Side-chain edits in a minibinder against the ATPase PilB

The target is the type II secretory pathway ATPase PulE/Tfp pilus assembly pathway ATPase PilB, from Cyanophyceae.

Target sequence: MKSNIIISAPHIIVPNNYWTPLLGETLRDAGLITEAQLQTVLRDKQEYKEQKVGEILALRGWLKQETVDFFAEEWTRCLEQGAKYPIGEYLKQAALLNQENIEYILYIQKRLPMKFGKIAVNEGLLKKRTVNFFLENLFCQPSIDIIFLT

Starting binder sequence: SEELRRALRLMRFLLRRLQRFAERARQRKPPEQAERDVEELLEQIEAYIAEKFGAEILEQVIRQLQ

The predicted pose of the binder on its target:
């Protein structure tokens, strides 16, 4: 990697609603798309060069438009600031949980001493990989591995 | 500064994604292609940070992440 950066005039990318660097890789690492889906989207982009990766993902129906918008427009701001809210709020903003899901998780949490993300995974509302992505990147916490031996 | 701290958080996240992209690219592409793709993405990341925070902040970020 070069240590001296040549910052040419930024002719490359004008920020817009569906752009961040490595959006596809971000969604893949969050467990929201598969590697195969990412490769399909990248081929689609070659044929429809004016479309953005986020638009292709939404048109293919693999992710809600609201989820794509969150990662394209808000995720980097969340990273810059760090976590200011409980994880459930970020998961709701990403449209990965709705209000009913959050109320259900909180109900269980009042009865059992379990973390919000663990309940979400145990109840099948989110993948473990997805919850871990938020914990590791916004909350700087270790991944939720099984603490419960089974 | 606060602005530098924010830029460092964002750059660290993006560089970790770039590292994983590079690992995948090196497994799936000829070495010359993989390296070009990695360099292109790194330039895009740097342009993005410079656009958000300015070139001076980007230079400080890079010095701290050596």
């Amino acid at each position: 990697m070069k240590s001296n950066i040549i910052i040419s005039a930024p002719h490359i990318i004008v920020p817009n609603n569906y752009w961040t660097p490595l959006l596809g890789e971000t969604l893949r690492d969050a467990g929201l798309i598969t590697e195969a889906q990412l490769q399909t989207v990248l081929r689609d982009k070659q044929e429809y060069k004016e479309q953005k990766v986020g638009e292709i993902l939404a048109l293919r129906g693999w992710l809600k438009q609201e989820t794509v918008d969150f990662f394209a427009e808000e995720w980097t701001r969340c990273l810059e600031q760090g976590a200011k809210y409980p994880i459930g709020e970020y998961l709701k903003q990403a449209a990965l949980l709705n209000q009913e899901n959050i109320e259900y998780i909180l109900y269980i949490q009042k009865r059992l001493p379990m973390k919000f993300g663990k309940i979400a995974v145990n109840e099948g509302l989110l993948k473990k990989r997805t919850v871990n992505f938020f914990l590791e990147n916004l909350f700087c916490q270790p991944s939720i591995d099984i603490i419960f031996l089974t | 500064s606060e602005e530098l701290r924010r830029a460092l958080r964002l750059m660290r996240f993006l560089l970790r994604r770039l590292q994983r992209f590079a690992e995948r690219a090196r497994q799936r592409k000829p070495p010359e292609q993989a390296e070009r793709d990695v360099e292109e993405l790194l330039e895009q990341i740097e342009a993005y940070i410079a656009e958000k925070f300015g070139a001076e902040i980007l230079e400080q970020v890079i010095r701290q992440l050596q």

Every structure here is predicted, and every outcome is computed from those structures rather than measured.

1. The starting design is the first template, and this round gives it L10N and F21R, both in helix 1. Binder Leu10 rests against target Thr76, Leu79 and Glu80, while binder Phe21 only grazes target Glu25. The variant comes out far behind in the prediction and cannot be placed reliably on the target. Polar asparagine may be a poor substitute for leucine's nonpolar packing, but either edit could be responsible.

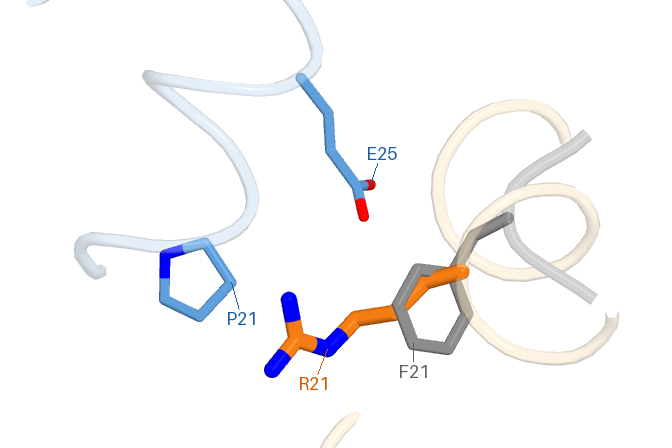
F21R near target Pro21 and Glu25, with the old side chain in gray, the new one in orange and target residues in blue. The close-ups each come from a single predicted structure, whose polar contacts are dashed; the discussion ignores those that don't recur across predictions.

2. F13E changes a helix 1 residue whose ring lies among target Thr26, Trp75, Leu79, Phe133 and Asn137. The edit is predicted to be strongly deleterious, and no dependable bound arrangement emerges. This largely hydrophobic pocket probably needs the ring's broad surface, and glutamate would have to shed water to enter it, with no opposite charge as compensation.

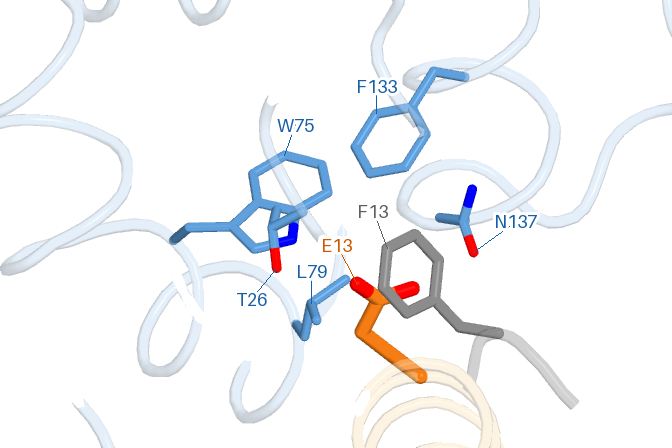
F13E among target Thr26, Trp75, Leu79, Phe133 and Asn137.

3. L18P in helix 1 comes with E46F in helix 2. Binder Leu18 brushes target Leu22, and binder Glu46 has no consistent partner. The pair scores far below the template, leaving the binder's position uncertain. Proline lacks the backbone hydrogen that a helix uses for hydrogen bonding, so distortion of helix 1 is plausible, though E46F may contribute.

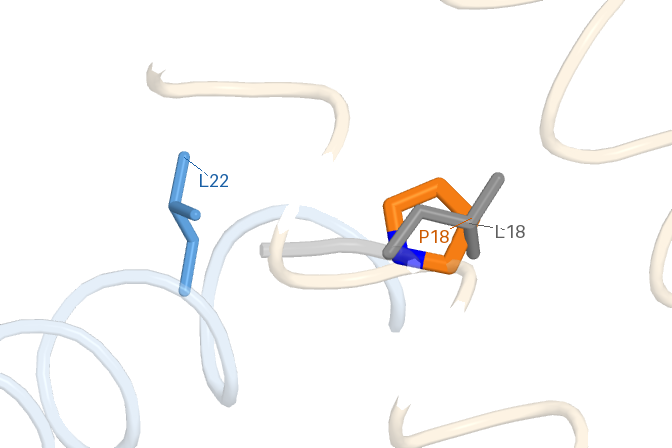
L18P beside target Leu22.

4. L10V, L14P and R24K all fall in helix 1. Binder Leu10 meets target Thr76, Leu79 and Glu80, binder Leu14 lightly contacts target Leu22, and binder Arg24 forms a salt bridge with target Glu35. The variant falls far behind in the prediction, with no trustworthy placement. A mid-helix proline is again a suspect, and the round says little about the two milder substitutions.

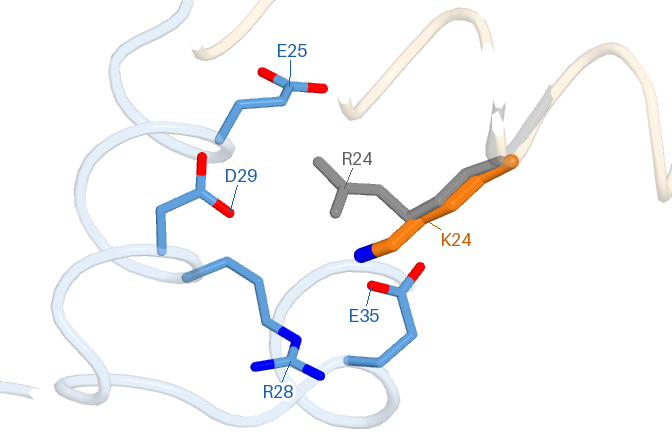
R24K overlaid on the template's pose, near target Glu25, Arg28, Asp29 and Glu35.

5. This round combines R20K in helix 1 with E51V in helix 2. Binder Arg20 lies against target Asp29 in a salt bridge, while binder Glu51 makes no lasting contact. The variant scores above the template and replaces it, carrying both edits forward. Lys20 keeps the bridge, and Val51 meets target Val14. The binder also shifts, bringing its Phe21 onto target Leu22, its Arg28 onto target Gln39 and its Arg24 near the like-charged target Arg28. Added nonpolar contact may explain the gain, although neither edit is tested alone.

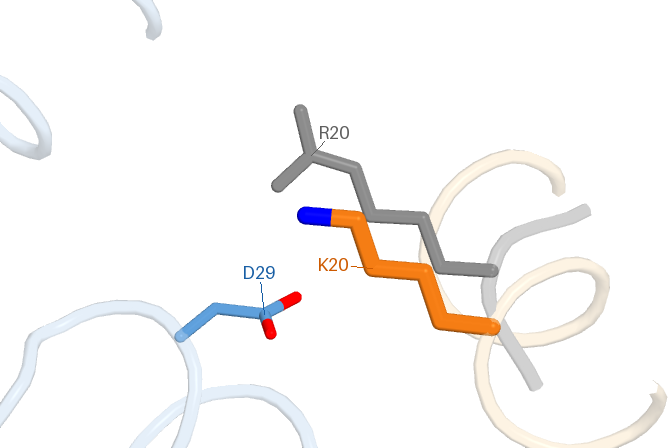
R20K beside target Asp29.

6. E40I and E43D alter helix 2, where binder Glu40 skims target Met1 and binder Glu43 touches and hydrogen-bonds to target Ser3. Together they are predicted to be about neutral, and the template stays. Neither new residue holds a steady contact, suggesting that these links to the start of the target chain contribute little.

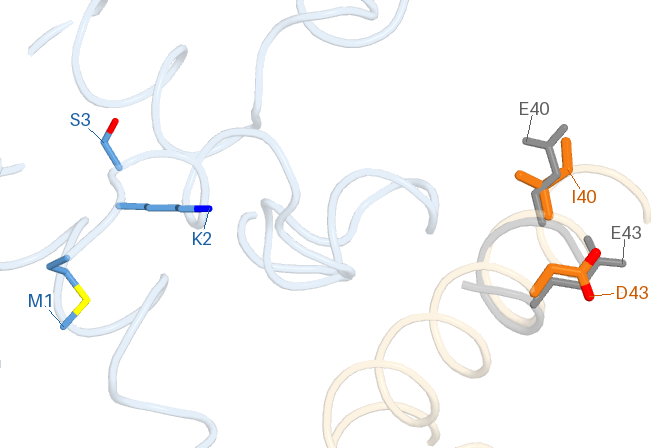
E43D and E40I near target Met1, Lys2 and Ser3.

7. F13T and Y48L replace two aromatic residues. Binder Phe13 occupies the pocket around target Trp75 and Phe133. Binder Tyr48, in helix 2, touches target Trp19, Pro21 and Thr76, with a hydrogen bond to the last. The variant scores far below the template and has no convincing docked position. Threonine is probably too small and polar for the pocket, consistent with round 2, but the loss of the second ring may also matter.

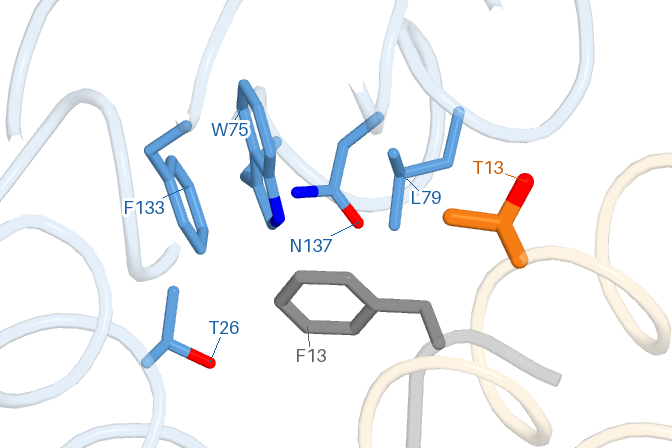
F13T among target Thr26, Trp75, Leu79, Phe133 and Asn137.

8. R17M acts in the middle of helix 1, where binder Arg17 lies across target Leu22, Glu25 and Asp29 and forms a salt bridge with Asp29. The variant comes out far ahead in the prediction and becomes the template. Met17 touches the same residues without the bridge. Binder Arg24 also loses a bridge to target Asp29, and binder Gln44 leaves target Trp19. A flexible nonpolar chain likely suits the surface around Leu22 better than a charged one, since a salt bridge does not always repay the cost of taking charges out of water.

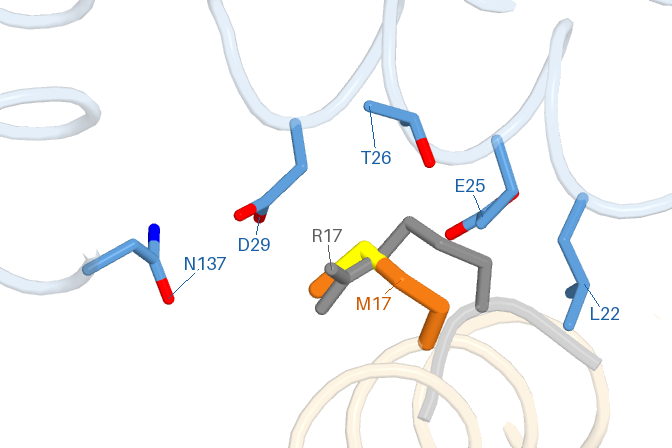
R17M with target Leu22, Glu25, Thr26, Asp29 and Asn137.

9. L10S, R16L and R28L span helix 1. Binder Leu10 sits on target Thr76 and Leu79, binder Arg16 hydrogen-bonds to target Asn137, and binder Arg28 touches target Gln39 and pairs with target Glu35. The combination is predicted to be strongly deleterious, and the complex is too uncertain to read. It probably sacrifices both nonpolar packing and polar links, in shares that cannot be separated.

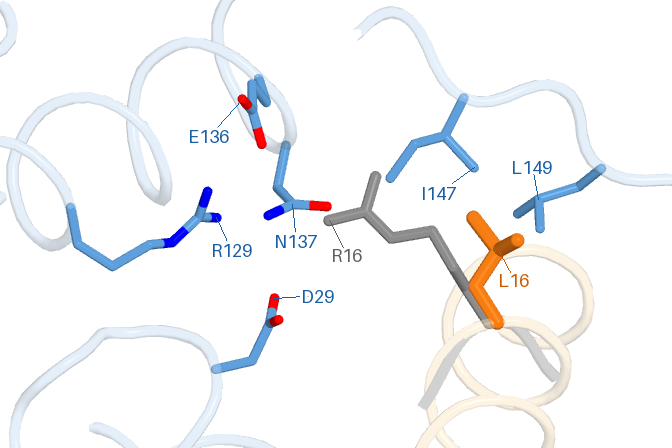
R16L overlaid on the template's pose, near target residues including Asp29, Glu136 and Asn137.

10. Helix 1 receives R6M, R9E and Q19K. Binder Arg6 leans on target Glu80, binder Arg9 hydrogen-bonds to that residue's backbone, and binder Gln19 has no regular partner. The variant scores far below the template, without a reliable binding geometry. Removing two positive charges and adding a negative one near Glu80 could create repulsion, though no edit is isolated.

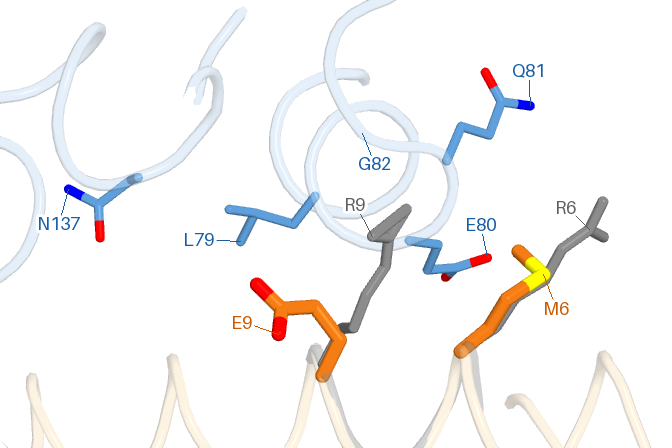
R9E and R6M overlaid on the template's pose, near target Leu79, Glu80, Gln81 and Gly82.

11. K20G removes a helix 1 side chain that touches target Glu25 and forms a salt bridge with target Asp29. The variant comes out behind in the prediction. Gly20 retains only a faint contact with Glu25. The binder shifts so that its Leu14, Met17 and Phe21 reach target Trp19, Thr26 and Pro21, respectively, while its Arg28 loses the bridge to target Glu35. These new contacts apparently cannot offset the lost charge pairs, and glycine may also loosen the helix.

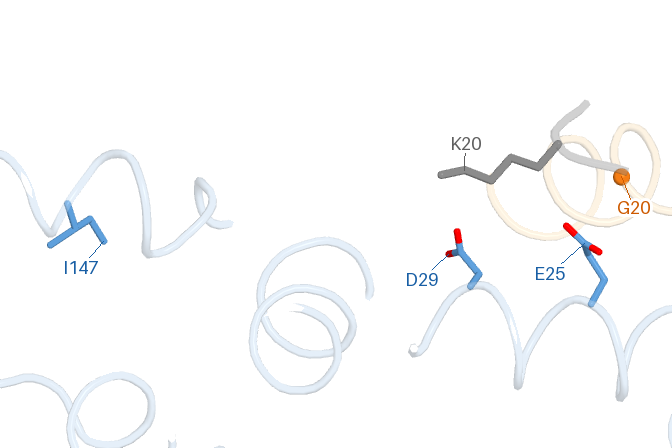
K20G near target Glu25, Asp29 and Ile147.

12. K20L, Q44I and E56Y place one edit in each helix. Binder Lys20 contacts target Glu25 and Asp29, binder Gln44 grazes target Pro21, and binder Glu56 has no stable contact. The set scores far below the template and yields no credible placement. Leucine cannot pair with Asp29, which fits round 11, but the other edits may share the blame.

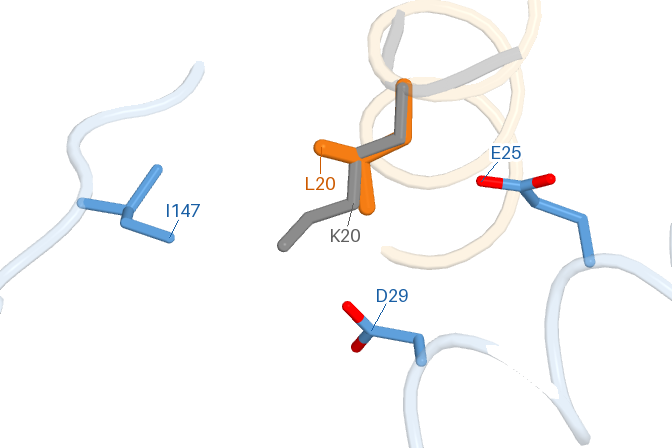
K20L overlaid on the template's pose, near target Glu25, Asp29 and Ile147.

13. M17G strips away the binder side chain covering target Leu22, Glu25 and Asp29. The edit is predicted to be strongly deleterious. The binder adopts a different pose, in which Gly17 just brushes target Tyr18 and Leu22. Removing charge at this position is evidently not enough: methionine's bulk, and perhaps its preference for helices, seems to help hold the interface in place.

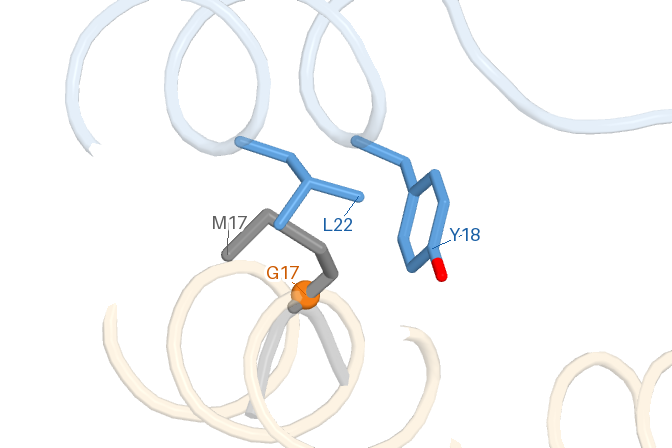
M17G near target Tyr18 and Leu22, with the old binder laid onto the new pose.

14. L14Y accompanies M17R in helix 1. Binder Leu14 has slight contact with target Leu22, and binder Met17 lies over target Leu22, Glu25 and Asp29. The variant comes out far behind in the prediction. Arg17 regains its bridge to Asp29, Tyr14 reaches target Pro21, and binder Leu41 meets target Leu22, so more contacts need not mean a better design. Given round 8, the returning arginine is the likelier cause, though tyrosine's effect is unknown.

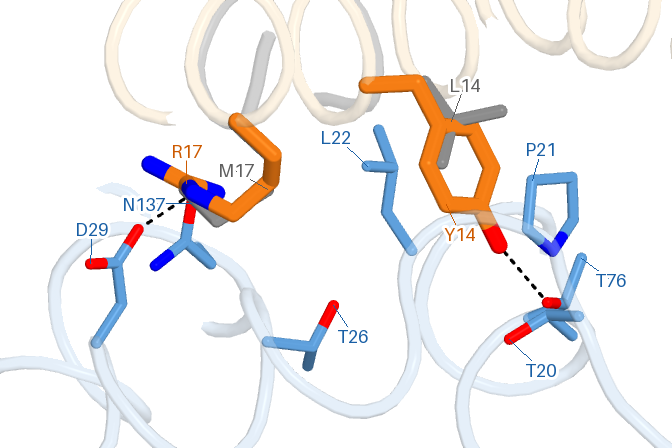
M17R and L14Y near target residues including Pro21, Leu22, Thr26 and Asp29.

15. L10M exchanges one nonpolar side chain for another where helix 1 meets target Thr76 and Leu79. It scores far below the template. Met10 keeps both neighbors and adds target Glu80 as the pose shifts, so the contacts do not explain the loss. Leucine's compact, branched shape may simply seat the helix better.

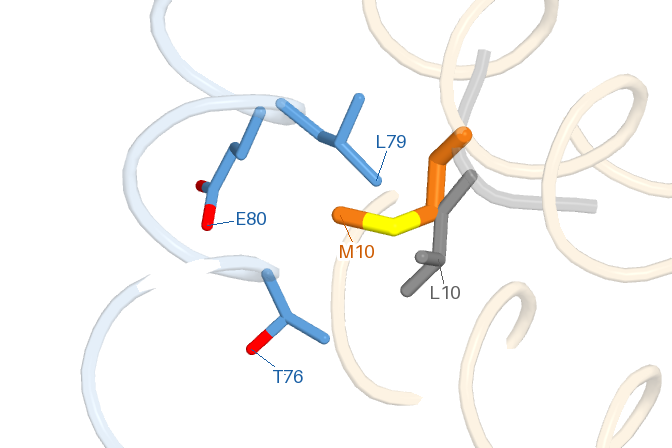
L10M against target Thr76, Leu79 and Glu80.

16. R9Q and M17Q put two glutamines into helix 1. Binder Arg9 hydrogen-bonds to the backbone of target Glu80, and binder Met17 covers target Leu22, Glu25 and Asp29. The pair is predicted to be strongly deleterious. Gln9 now touches target Cys140, while Gln17 keeps Leu22 and hydrogen-bonds to target Asp29 and the Thr26 backbone. The binder shifts, and its Arg28 loses the bridge to target Glu35. Polar bonds at position 17 again seem a poor trade for nonpolar packing, although R9Q may contribute.

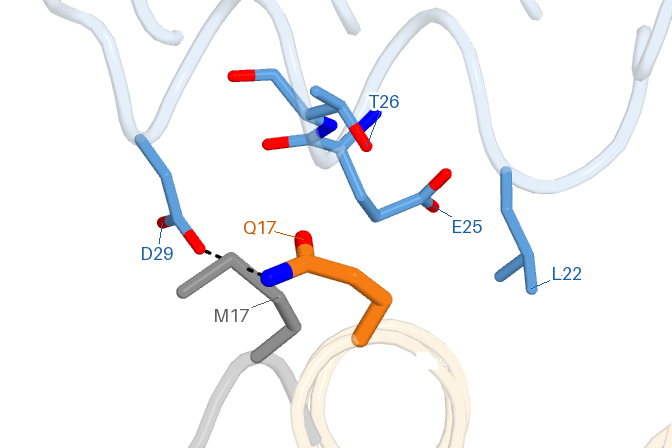
M17Q with target Leu22, Glu25, Thr26 and Asp29.

17. R16K and R24L in helix 1 join E56V in helix 3. Binder Arg16 hydrogen-bonds to target Asn137, binder Arg24 bridges target Glu25 and Glu35 close to target Arg28, and binder Glu56 has no steady partner. The variant scores far below the template, and its docking is unresolved. Leucine would forfeit the charge pairing and lysine may not reach Asn137, but neither explanation is tested separately.

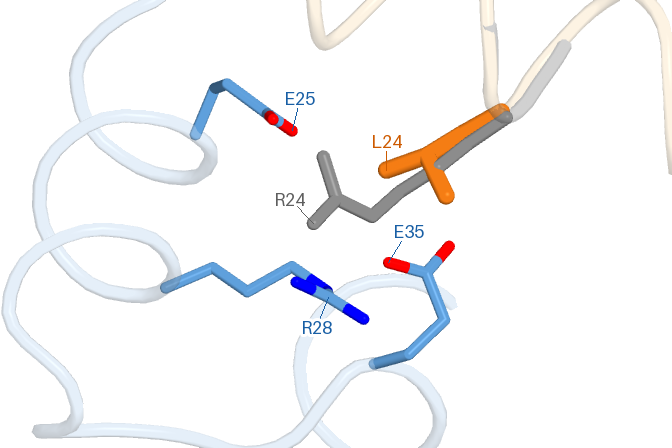
R24L overlaid on the template's pose, near target Glu25, Arg28 and Glu35.

18. R24K, Y48F and E56H change one residue per helix. Binder Arg24 pairs with target Glu25 and Glu35 beside the like-charged target Arg28, binder Tyr48 touches and hydrogen-bonds to target Thr76, and binder Glu56 lacks a regular contact. The combination is predicted to be beneficial and becomes the template. Lys24 keeps both bridges and lies against Glu35 without the close approach to target Arg28. Phe48 meets target Thr20, Pro21 and Thr76, while His56 finds no steady partner. A shift brings binder Arg9 onto target Leu79 and binder Leu41 onto target Leu22. Less repulsion and better ring packing are both plausible, but the credit belongs to the set.

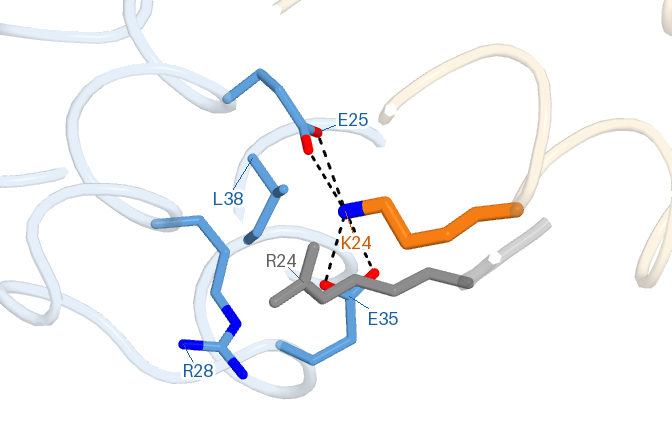
R24K near target Glu25, Arg28, Glu35 and Leu38.

The best design overall is the round 18 variant, which carries R17M, R20K, R24K, Y48F, E51V and E56H and comes out far ahead of the start in the prediction, with a confidently modelled interface.

Final binder sequence: SEELRRALRLMRFLLRMLQKFAEKARQRKPPEQAERDVEELLEQIEAFIAVKFGAHILEQVIRQLQ

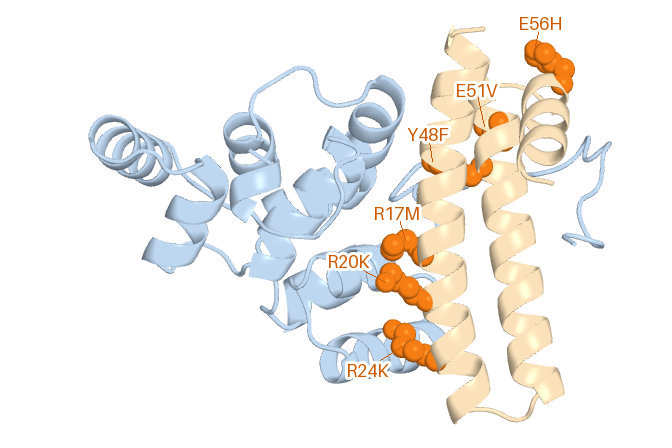
The whole final complex, with the target in pale blue, the binder in pale orange and side chains that differ from the start as orange spheres.

The predictions favor a binder whose first helix presents a well-fitted nonpolar core. Single edits give the clearest evidence: phenylalanine at binder position 13 for the pocket around target Trp75, Leu79 and Phe133, leucine at 10 against target Thr76, and methionine at 17 over target Leu22. Shape appears to matter alongside hydrophobicity, since methionine suits position 17 but not 10.

Around that core, they favor positive side chains facing the target's acidic and polar groups. Binder Lys20 pairs with target Asp29, binder Lys24 with target Glu25 and Glu35, and binder Arg28 with target Glu35. Binder Arg6, Arg9 and Lys52 gather around target Glu80, and binder Arg16 reaches target Asn137. Helix 2 adds nonpolar support, with Leu41 and Ile45 on target Leu22, Phe48 by target Pro21 and Thr76, and Val51 on target Val14. Apart from position 20, these preferences rest on grouped edits or modelled contacts alone.

The predictions disfavor charged or small polar residues in the core, glycine at 17 or 20 and, less certainly, proline within helix 1 or removal of the surrounding positive charges. They also argue against giving up methionine's packing at position 17 for an extra salt bridge or hydrogen bond.